Side-chain swaps in an antibody Fv against the Aspergillus RBP protein

The starting design was an antibody Fv, modelled with both its heavy and light chains resting against the RBP protein of Aspergillus.

Target: MAAAAAAMTPPPPTEILHLDTATGYRWILSEAERAHIASLLKTETDAITIRGNIMTQERRVCTHCGKHSGLDDLVHNALALGIHSDDFMLDVLQHGPKNTSPPHNLLCSNCGEQHEGTFMWIPALPW

Starting design: VH: QVQLVQSGAEVKKPGASVKVSCKASGYTFTDFVINWMRQAPGQGLEWMGWIVTKIGYPTYADKFQGRVTFTLDTSISTAYMELSRLRSDDTAVYYCARNGSYEHFYIIQYWGQGTLVTVSS VL: DVVMTQSPLSLPVTLGQPASISCRSSQSLEDLDGKNLLHWYLQKPGQSPQLLIYLGSNRESGVPDRFSGSGSGTDFTLKISRVEAEDVGVYYCMQNDGLPLTFGQGTKLEIK

Predicted structure:
Amino acid sequence: MAAAAAAMTPPPPTEILHLDTATGYRWILSEAERAHIASLLKTETDAITIRGNIMTQERRVCTHCGKHSGLDDLVHNALALGIHSDDFMLDVLQHGPKNTSPPHNLLCSNCGEQHEGTFMWIPALPW
Amino acid sequence: QVQLVQSGAEVKKPGASVKVSCKASGYTFTDFVINWMRQAPGQGLEWMGWIVTKIGYPTYADKFQGRVTFTLDTSISTAYMELSRLRSDDTAVYYCARNGSYEHFYIIQYWGQGTLVTVSS
Amino acid sequence: DVVMTQSPLSLPVTLGQPASISCRSSQSLEDLDGKNLLHWYLQKPGQSPQLLIYLGSNRESGVPDRFSGSGSGTDFTLKISRVEAEDVGVYYCMQNDGLPLTFGQGTKLEIK
Repeated sequence: MAAAAAAMTPPPPTEILHLDTATGYRWILSEAERAHIASLLKTETDAITIRGNIMTQERRVCTHCGKHSGLDDLVHNALALGIHSDDFMLDVLQHGPKNTSPPHNLLCSNCGEQHEGTFMWIPALPW
Repeated sequence: QVQLVQSGAEVKKPGASVKVSCKASGYTFTDFVINWMRQAPGQGLEWMGWIVTKIGYPTYADKFQGRVTFTLDTSISTAYMELSRLRSDDTAVYYCARNGSYEHFYIIQYWGQGTLVTVSS
Repeated sequence: DVVMTQSPLSLPVTLGQPASISCRSSQSLEDLDGKNLLHWYLQKPGQSPQLLIYLGSNRESGVPDRFSGSGSGTDFTLKISRVEAEDVGVYYCMQNDGLPLTFGQGTKLEIK
């Protein structure tokens, strides 16, 4: 699908977390991200129930195609690498992650170019 | 080589606070999580929580919520645990510990030497 | 909380004999990728805990092959094929499948 230009147009929401030593970012799941994730996992959009996820890096805009980085890029990258099952990913998208991710690169799901920065996702729950 | 060096033993009275430091070396401090555990004399290990060092985002076990604070000084690669309103049953050895790399990232692998905190009247 | 139950709590062993330690969890520790989120630690006298076995059955680097882990779901076993004097200490299982992270009560291994 040629969704890259459409995904670029409205900036997706981000909440700023003011923390003791730095700034964290809650990437709020947009409807475009939800739809893309549902397509990737071959499920319905209403199966993806999290509000968003805490990230150590603010959203980026892809320098090649202009796509805003999102939770859909995280899902796409994880599926492409084969590191998690579909069931694992869906559970994270329903209940949030249970563990902090390693610091990792993030590739744009539209064009494959690497976003600037290092990305970690963090559990928002008490766990 | 990864090393976590903790501050020395402390003796405190009930009602006081204690702040234990954990200085890291041999790795990029902000790429990992620091866990805190304690072990009362003759007892088992108890997880107190962790802090994501990249942004200073703490998670506390419910038992300690409201009494414990995790903080960082990233300029000196140091994590801190402060426990307030101390009671005699807070007497324990307190440990900091880091997770592993790669496939070990979710596993507590490297431990500090421990800090004995004694709470007595 | 996930309750981790070890048995036995005290394990006197004759040098050179095998040892076996059981750990049972109150819920399955298998994640949705099929990994068992159960780990074994040894705390030698006067030392910090050290990782022996991770993800149920994988030996940490530098751990002798006389140590082995097995089991899945709720039932896990640590075995030492031939106990040596350096194996004395307290063995803990630990789970990181759920909050809070929890340890077993410990198994104190001693030479008879």

Numbering runs sequentially along each chain; antibody residues are marked heavy or light, and all others belong to the target. In CDR-H2, heavy Val52, Lys54, Ile55 and Tyr57 covered a largely nonpolar patch that included target Leu19, Ala22, Thr56, Met120 and Ile122. In CDR-H3, heavy Phe105 and Tyr106 lay along the target loop from Asn99 to Pro103, which heavy Asp31 and Val33 also touched. Light Leu32 and Asp33 sat around target Ser85 and the helix bearing Phe88, while light Asp97 formed a salt bridge with target Lys98.

Every structure here, and every gain, loss or tie, was estimated by computation rather than measured. Each mutant was compared with its parent, the best design up to that point.

1. Swapping light Gly98 to Glu and light Leu101 to Tyr was predicted to improve binding. Neither original CDR-L3 residue had a steady hold on the target. The glutamate formed a salt bridge with target Lys98, and the tyrosine hydrogen-bonded to Asn99. Supplying partners for these polar side chains probably helped, although the two contributions could not be separated. Both swaps were carried forward.

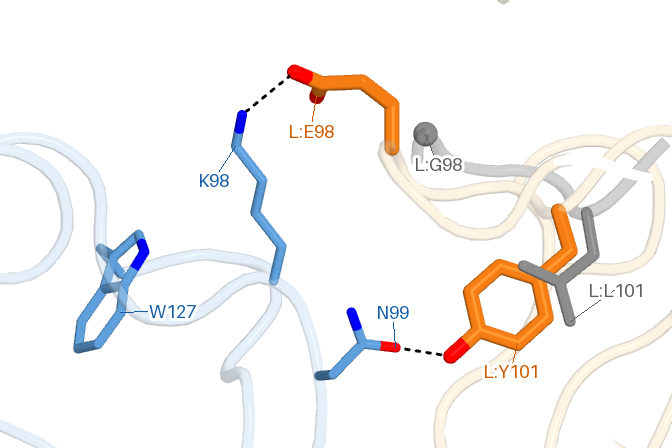
Light Gly98 to Glu and Leu101 to Tyr, with old side chains in gray, new ones in orange, and target Lys98, Asn99 and Trp127 in blue. These views use one predicted model apiece and draw its polar contacts as dashes; a bond that most other predictions lack is treated as absent in the text.

2. With heavy Ile55 to Val and light Tyr101 to Ile, predicted affinity was far lower. The shorter valine gained a backbone hydrogen bond with target Asp20 but no longer reached Gly24 or Ile122. Isoleucine, lacking a polar group, gave up the bond to target Asn99. Either loss may have mattered, and the parent was retained.

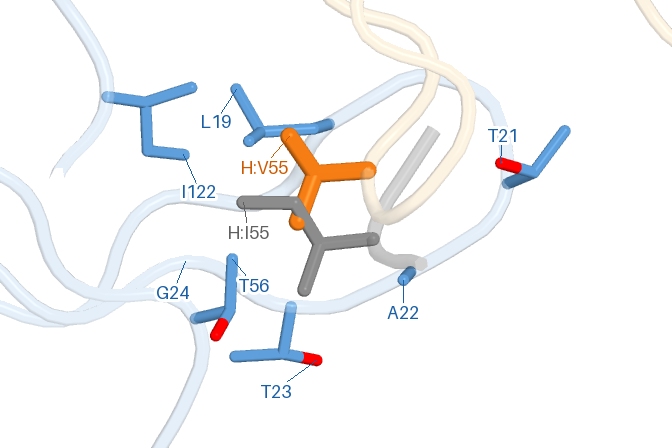
Heavy Ile55 to Val among target Leu19, Ala22, Gly24, Thr56 and Ile122.

3. Heavy Trp50 to Phe, with light Leu99 to Ile, came out level in the prediction. The smaller ring still rested on target Pro123, and light residue 99 stayed at the fringe of the interface near target Lys98. These conservative swaps apparently preserved what was needed, but neither was kept.

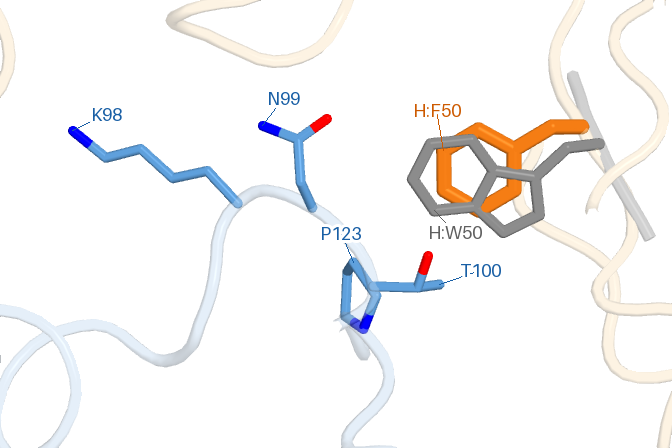
Heavy Trp50 to Phe near target Asn99, Thr100 and Pro123.

4. The combination of heavy Phe105 to Ile and light Tyr101 to Lys was expected to reduce affinity sharply. Phenylalanine had spanned target Thr100 through Pro103 and reached Met120, whereas isoleucine met only Pro102. Since lysine maintained a hydrogen bond to target Asn99, losing the broad heavy-chain ring seemed the likelier cause, though the new charge near target Lys98 could also have contributed. The parent stood.

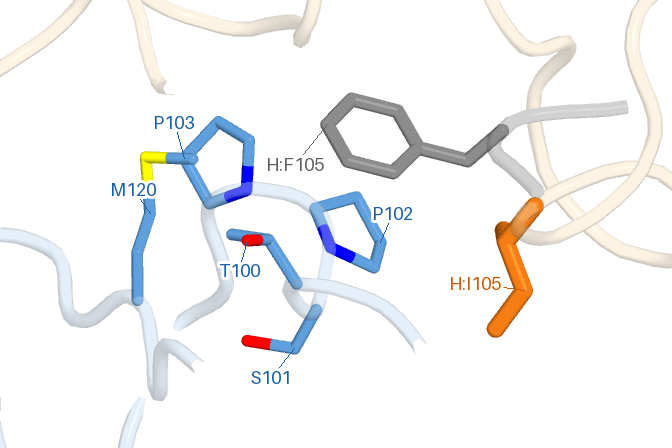
Heavy Phe105 to Ile beside target Thr100 through Pro103 and Met120.

5. A mutant carrying heavy Lys54 to Arg and light Glu30 to Leu came out ahead in the prediction. Arginine retained the contacts with target Thr56 and Met120 and extended to Thr118, while heavy Asp31 settled against target Pro103. Light residue 30 had no stable contact in either form. The added packing offered a plausible explanation, without excluding an effect of removing the light-chain charge. This mutant became the parent.

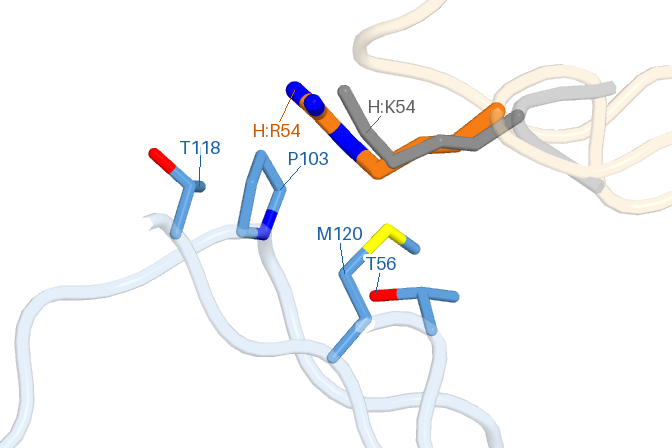
Heavy Lys54 to Arg with target Thr56, Thr118 and Met120.

6. Heavy Ile55 to Thr and light Leu32 to His were together predicted to impair binding severely. The mutant could not be placed reliably on the target, so its contacts were unknown. In the parent, the isoleucine lay against target Leu19 and Ile122, and the leucine against Phe88. More polar side chains may have suited one or both surfaces poorly. Both swaps were dropped.

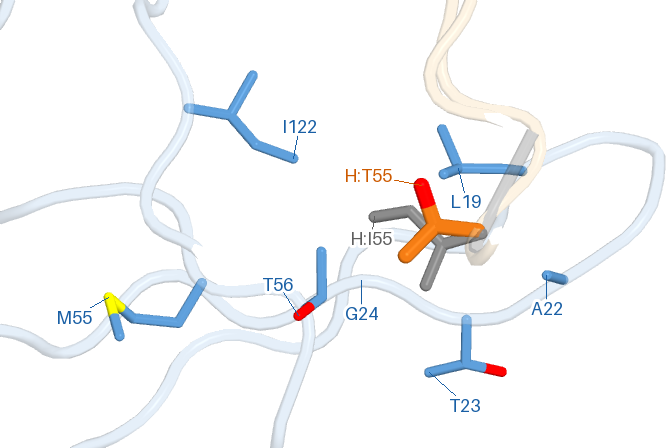
Heavy Ile55 to Thr, laid onto the parent's pose, near target Leu19, Ala22, Thr56 and Ile122.

7. The single swap of heavy Tyr106 to Gln was expected to enhance affinity. Tyrosine had leaned on target Asn99 and Pro102. Glutamine kept the Asn99 contact and hydrogen-bonded to the backbone of Thr100. A flexible amide is well suited to pairing with exposed loop backbone, which may have outweighed the loss of contacts at heavy Arg54 and light Asn96. The glutamine was carried forward.

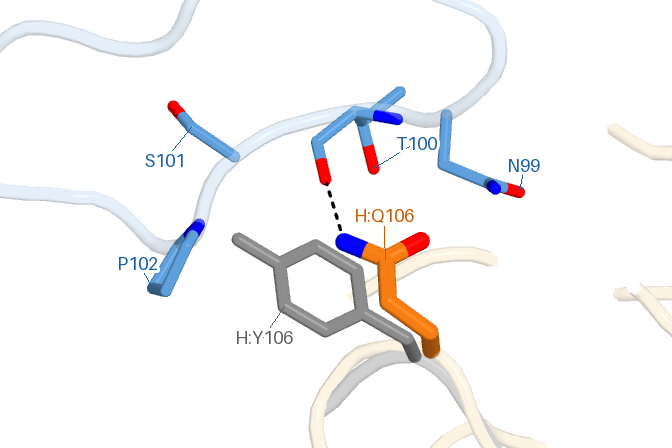
Heavy Tyr106 to Gln alongside target Asn99 through Pro102.

8. Changing light Leu32 to Pro left predicted affinity about the same. Proline, which has no backbone amide hydrogen, lost the hydrogen bond to target Ser85 but still fitted against Asp87, Phe88 and Asp91. That bond therefore seemed dispensable while the helix remained covered. The parent kept its leucine.

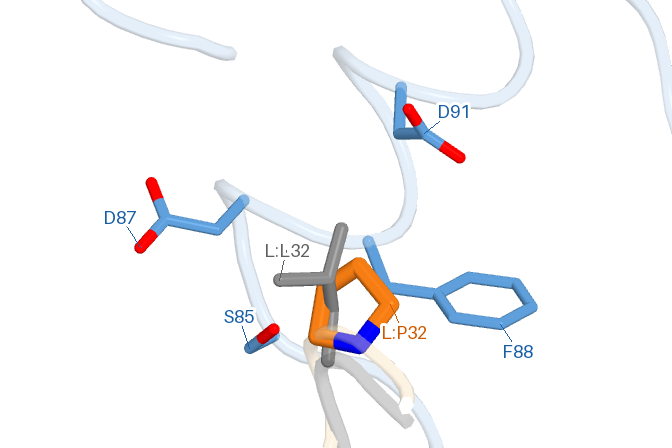
Light Leu32 to Pro facing target Ser85, Asp87, Phe88 and Asp91.

9. Heavy Phe105 to Trp, paired with light Leu32 to Asn, was expected neither to help nor to hurt. Tryptophan covered much the same surface as phenylalanine and added hydrogen bonds to target Thr100 and the Ser101 backbone. Asparagine bonded to the backbone of target Asp87 but lost touch with Asp91. A gain at one site may have offset a loss at the other, or both swaps may have been neutral. The parent was unchanged.

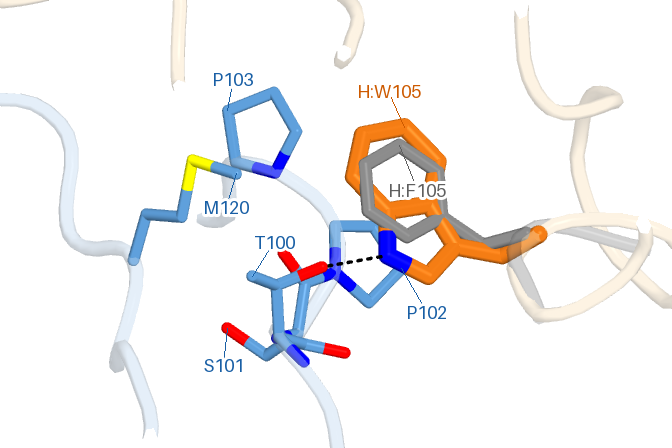
Heavy Phe105 to Trp with target Thr100 through Pro103 and Met120.

10. Predicted affinity was lower after swapping heavy Asp31 to Ile and heavy Gln106 to Leu. Isoleucine only grazed target Pro103, where aspartate had rested. Leucine still touched target Asn99, but its side chain could not hydrogen-bond to the Thr100 backbone. This agreed with the reading of mutant 7, although the second swap clouded the comparison. Neither was retained.

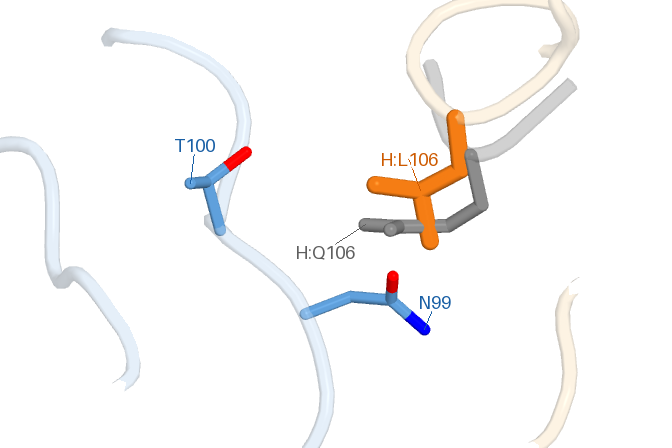
Heavy Gln106 to Leu next to target Asn99 and Thr100.

11. The mutant with heavy Asp31 to Phe and light Asp97 to Tyr came out behind in the prediction. Phenylalanine met target Pro103 as aspartate had, and light residue 97 made only glancing contact with target Lys98 before and after. The contacts did not explain the decline, and the mutant was set aside.

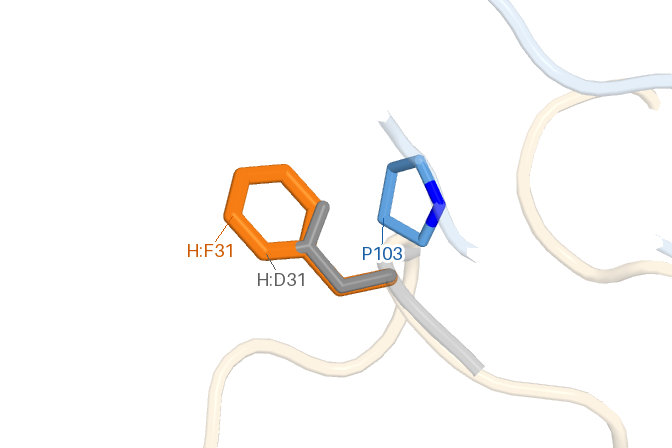
Heavy Asp31 to Phe beside target Pro103.

12. On its own, heavy Ile55 to Phe was expected to hurt binding. The ring touched the same target residues, Leu19, Ala22, Thr56 and Ile122. Nearby, heavy Gly56 gained a backbone hydrogen bond to target Thr21, while heavy Tyr57 parted from target Ile54. The extra bulk may have nudged CDR-H2 into a poorer fit, suggesting that shape mattered as well as hydrophobicity. Isoleucine stayed.

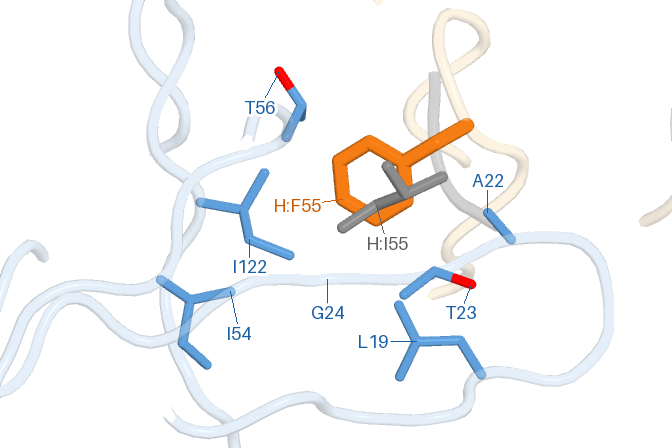
Heavy Ile55 to Phe amid target Leu19, Ala22, Ile54, Thr56 and Ile122.

13. Swapping heavy Tyr102 to His and light Leu32 to Val was predicted to impair binding. The tyrosine had only brushed target Pro102, and histidine made no lasting contact. Valine held on to target Phe88 but lost Ser85, Asp87 and Asp91, and neighboring light Asp33 stopped packing against target His84. Reduced coverage of this region seemed the more likely cause. The parent remained in place.

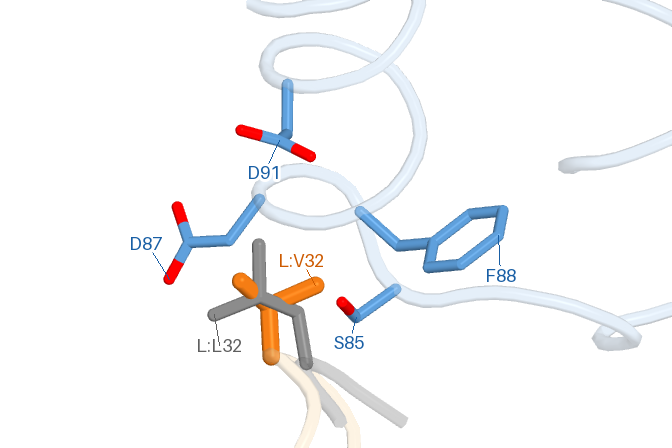
Light Leu32 to Val opposite target Ser85, Asp87, Phe88 and Asp91.

14. Heavy Arg54 to Trp, together with heavy Tyr102 to Val, came out far behind in the prediction. Valine, like tyrosine, scarcely reached target Pro102. Tryptophan kept target Thr56 and Met120 and added Thr100, but heavy Asp31, Ile55 and Tyr57 lost their respective contacts with target Pro103, Thr56 and Ile54. The large, rigid ring may have displaced its neighbors. Both swaps were discarded.

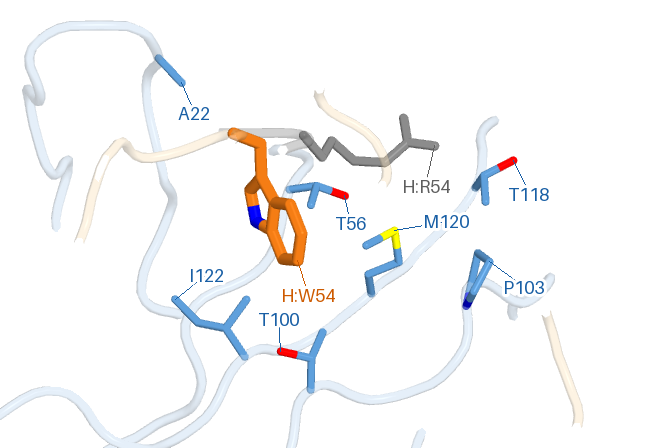
Heavy Arg54 to Trp near target Thr56, Thr100, Thr118 and Met120.

15. For heavy Asp31 to Arg with heavy Phe105 to Leu, predicted affinity was much lower. Arginine preserved the contact with target Pro103. Leucine, however, kept only a faint touch on target Pro102 out of all the surface the ring had covered, and heavy Arg54 lost target Met120. As in mutant 4, an aliphatic side chain seemed unable to replace the aromatic one. The parent was kept.

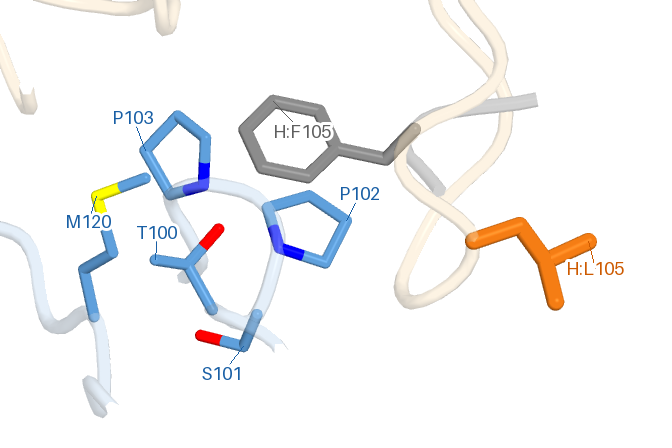
Heavy Phe105 to Leu beside target Thr100 through Pro103 and Met120.

16. Heavy Arg54 to Leu and heavy Phe105 to Trp were jointly expected to enhance affinity. Leucine lay against target Thr56 and Met120 and added Thr118, while tryptophan again hydrogen-bonded to Thr100 and Ser101. Nearby packing shifted: heavy Tyr57 gained target Ala22 and Gly24 as heavy Ile55 left target Leu19. Because tryptophan had given a tie with a different partner in mutant 9, the gain could be credited only to the pair. Both swaps were kept.

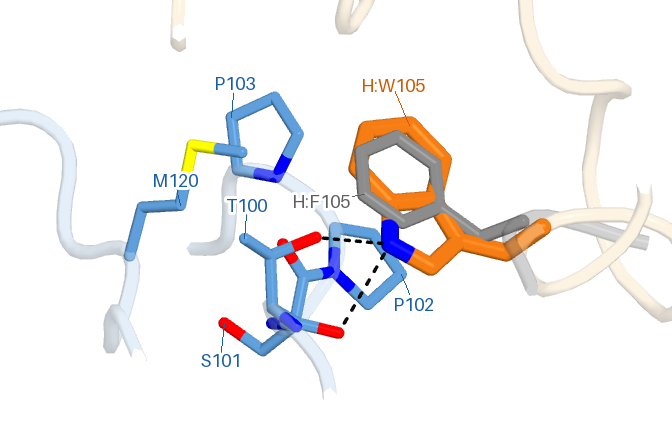
Heavy Phe105 to Trp against target Thr100, Ser101, Pro102, Pro103 and Met120.

Mutant 16 was the best of the series, with a confidently modelled interface and a predicted affinity far higher than that of the start. It differed from the starting design by heavy Leu54, Trp105 and Gln106 and light Leu30, Glu98 and Tyr101.

Final design: VH: QVQLVQSGAEVKKPGASVKVSCKASGYTFTDFVINWMRQAPGQGLEWMGWIVTLIGYPTYADKFQGRVTFTLDTSISTAYMELSRLRSDDTAVYYCARNGSYEHWQIIQYWGQGTLVTVSS VL: DVVMTQSPLSLPVTLGQPASISCRSSQSLLDLDGKNLLHWYLQKPGQSPQLLIYLGSNRESGVPDRFSGSGSGTDFTLKISRVEAEDVGVYYCMQNDELPYTFGQGTKLEIK

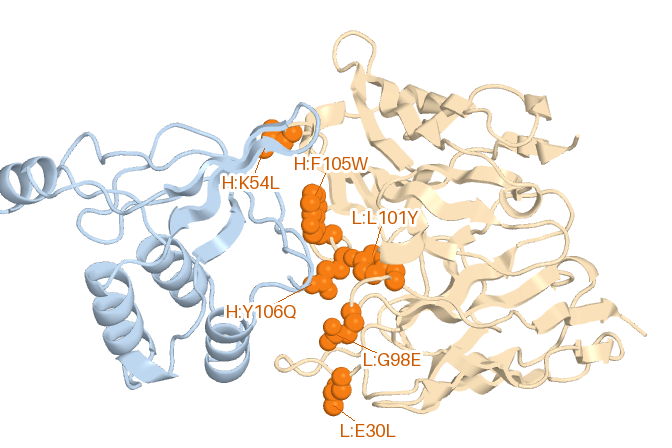
The final complex, with the target in pale blue, the antibody in pale orange, and side chains that differ from the start as orange spheres.

Along the target loop from Lys98 to Pro103, the predictions favored a broad ring supported by polar partners. That meant Phe or Trp at heavy 105, Glu at light 98 to pair with target Lys98, and Tyr at light 101 to bond with target Asn99. Gln at heavy 106 was the only improvement isolated by a single swap, although its backbone hydrogen bond was absent from the final model.

On the nonpolar patch, they favored moderate bulk: Ile at heavy 55, and Leu or Arg at heavy 54 to lie across target Thr56 and Met120. At the helix, Leu or Pro at light 32 served about equally, each covering target Asp87, Phe88 and Asp91.

The predictions argued against Ile or Leu at heavy 105, Trp at heavy 54, Val or His at light 32, and smaller, polar or aromatic replacements at heavy 55. Mutants that gave up heavy Asp31, heavy Tyr102 or light Tyr101 also fell behind. Most of these preferences came from paired swaps, so they were firmest where several mutants agreed.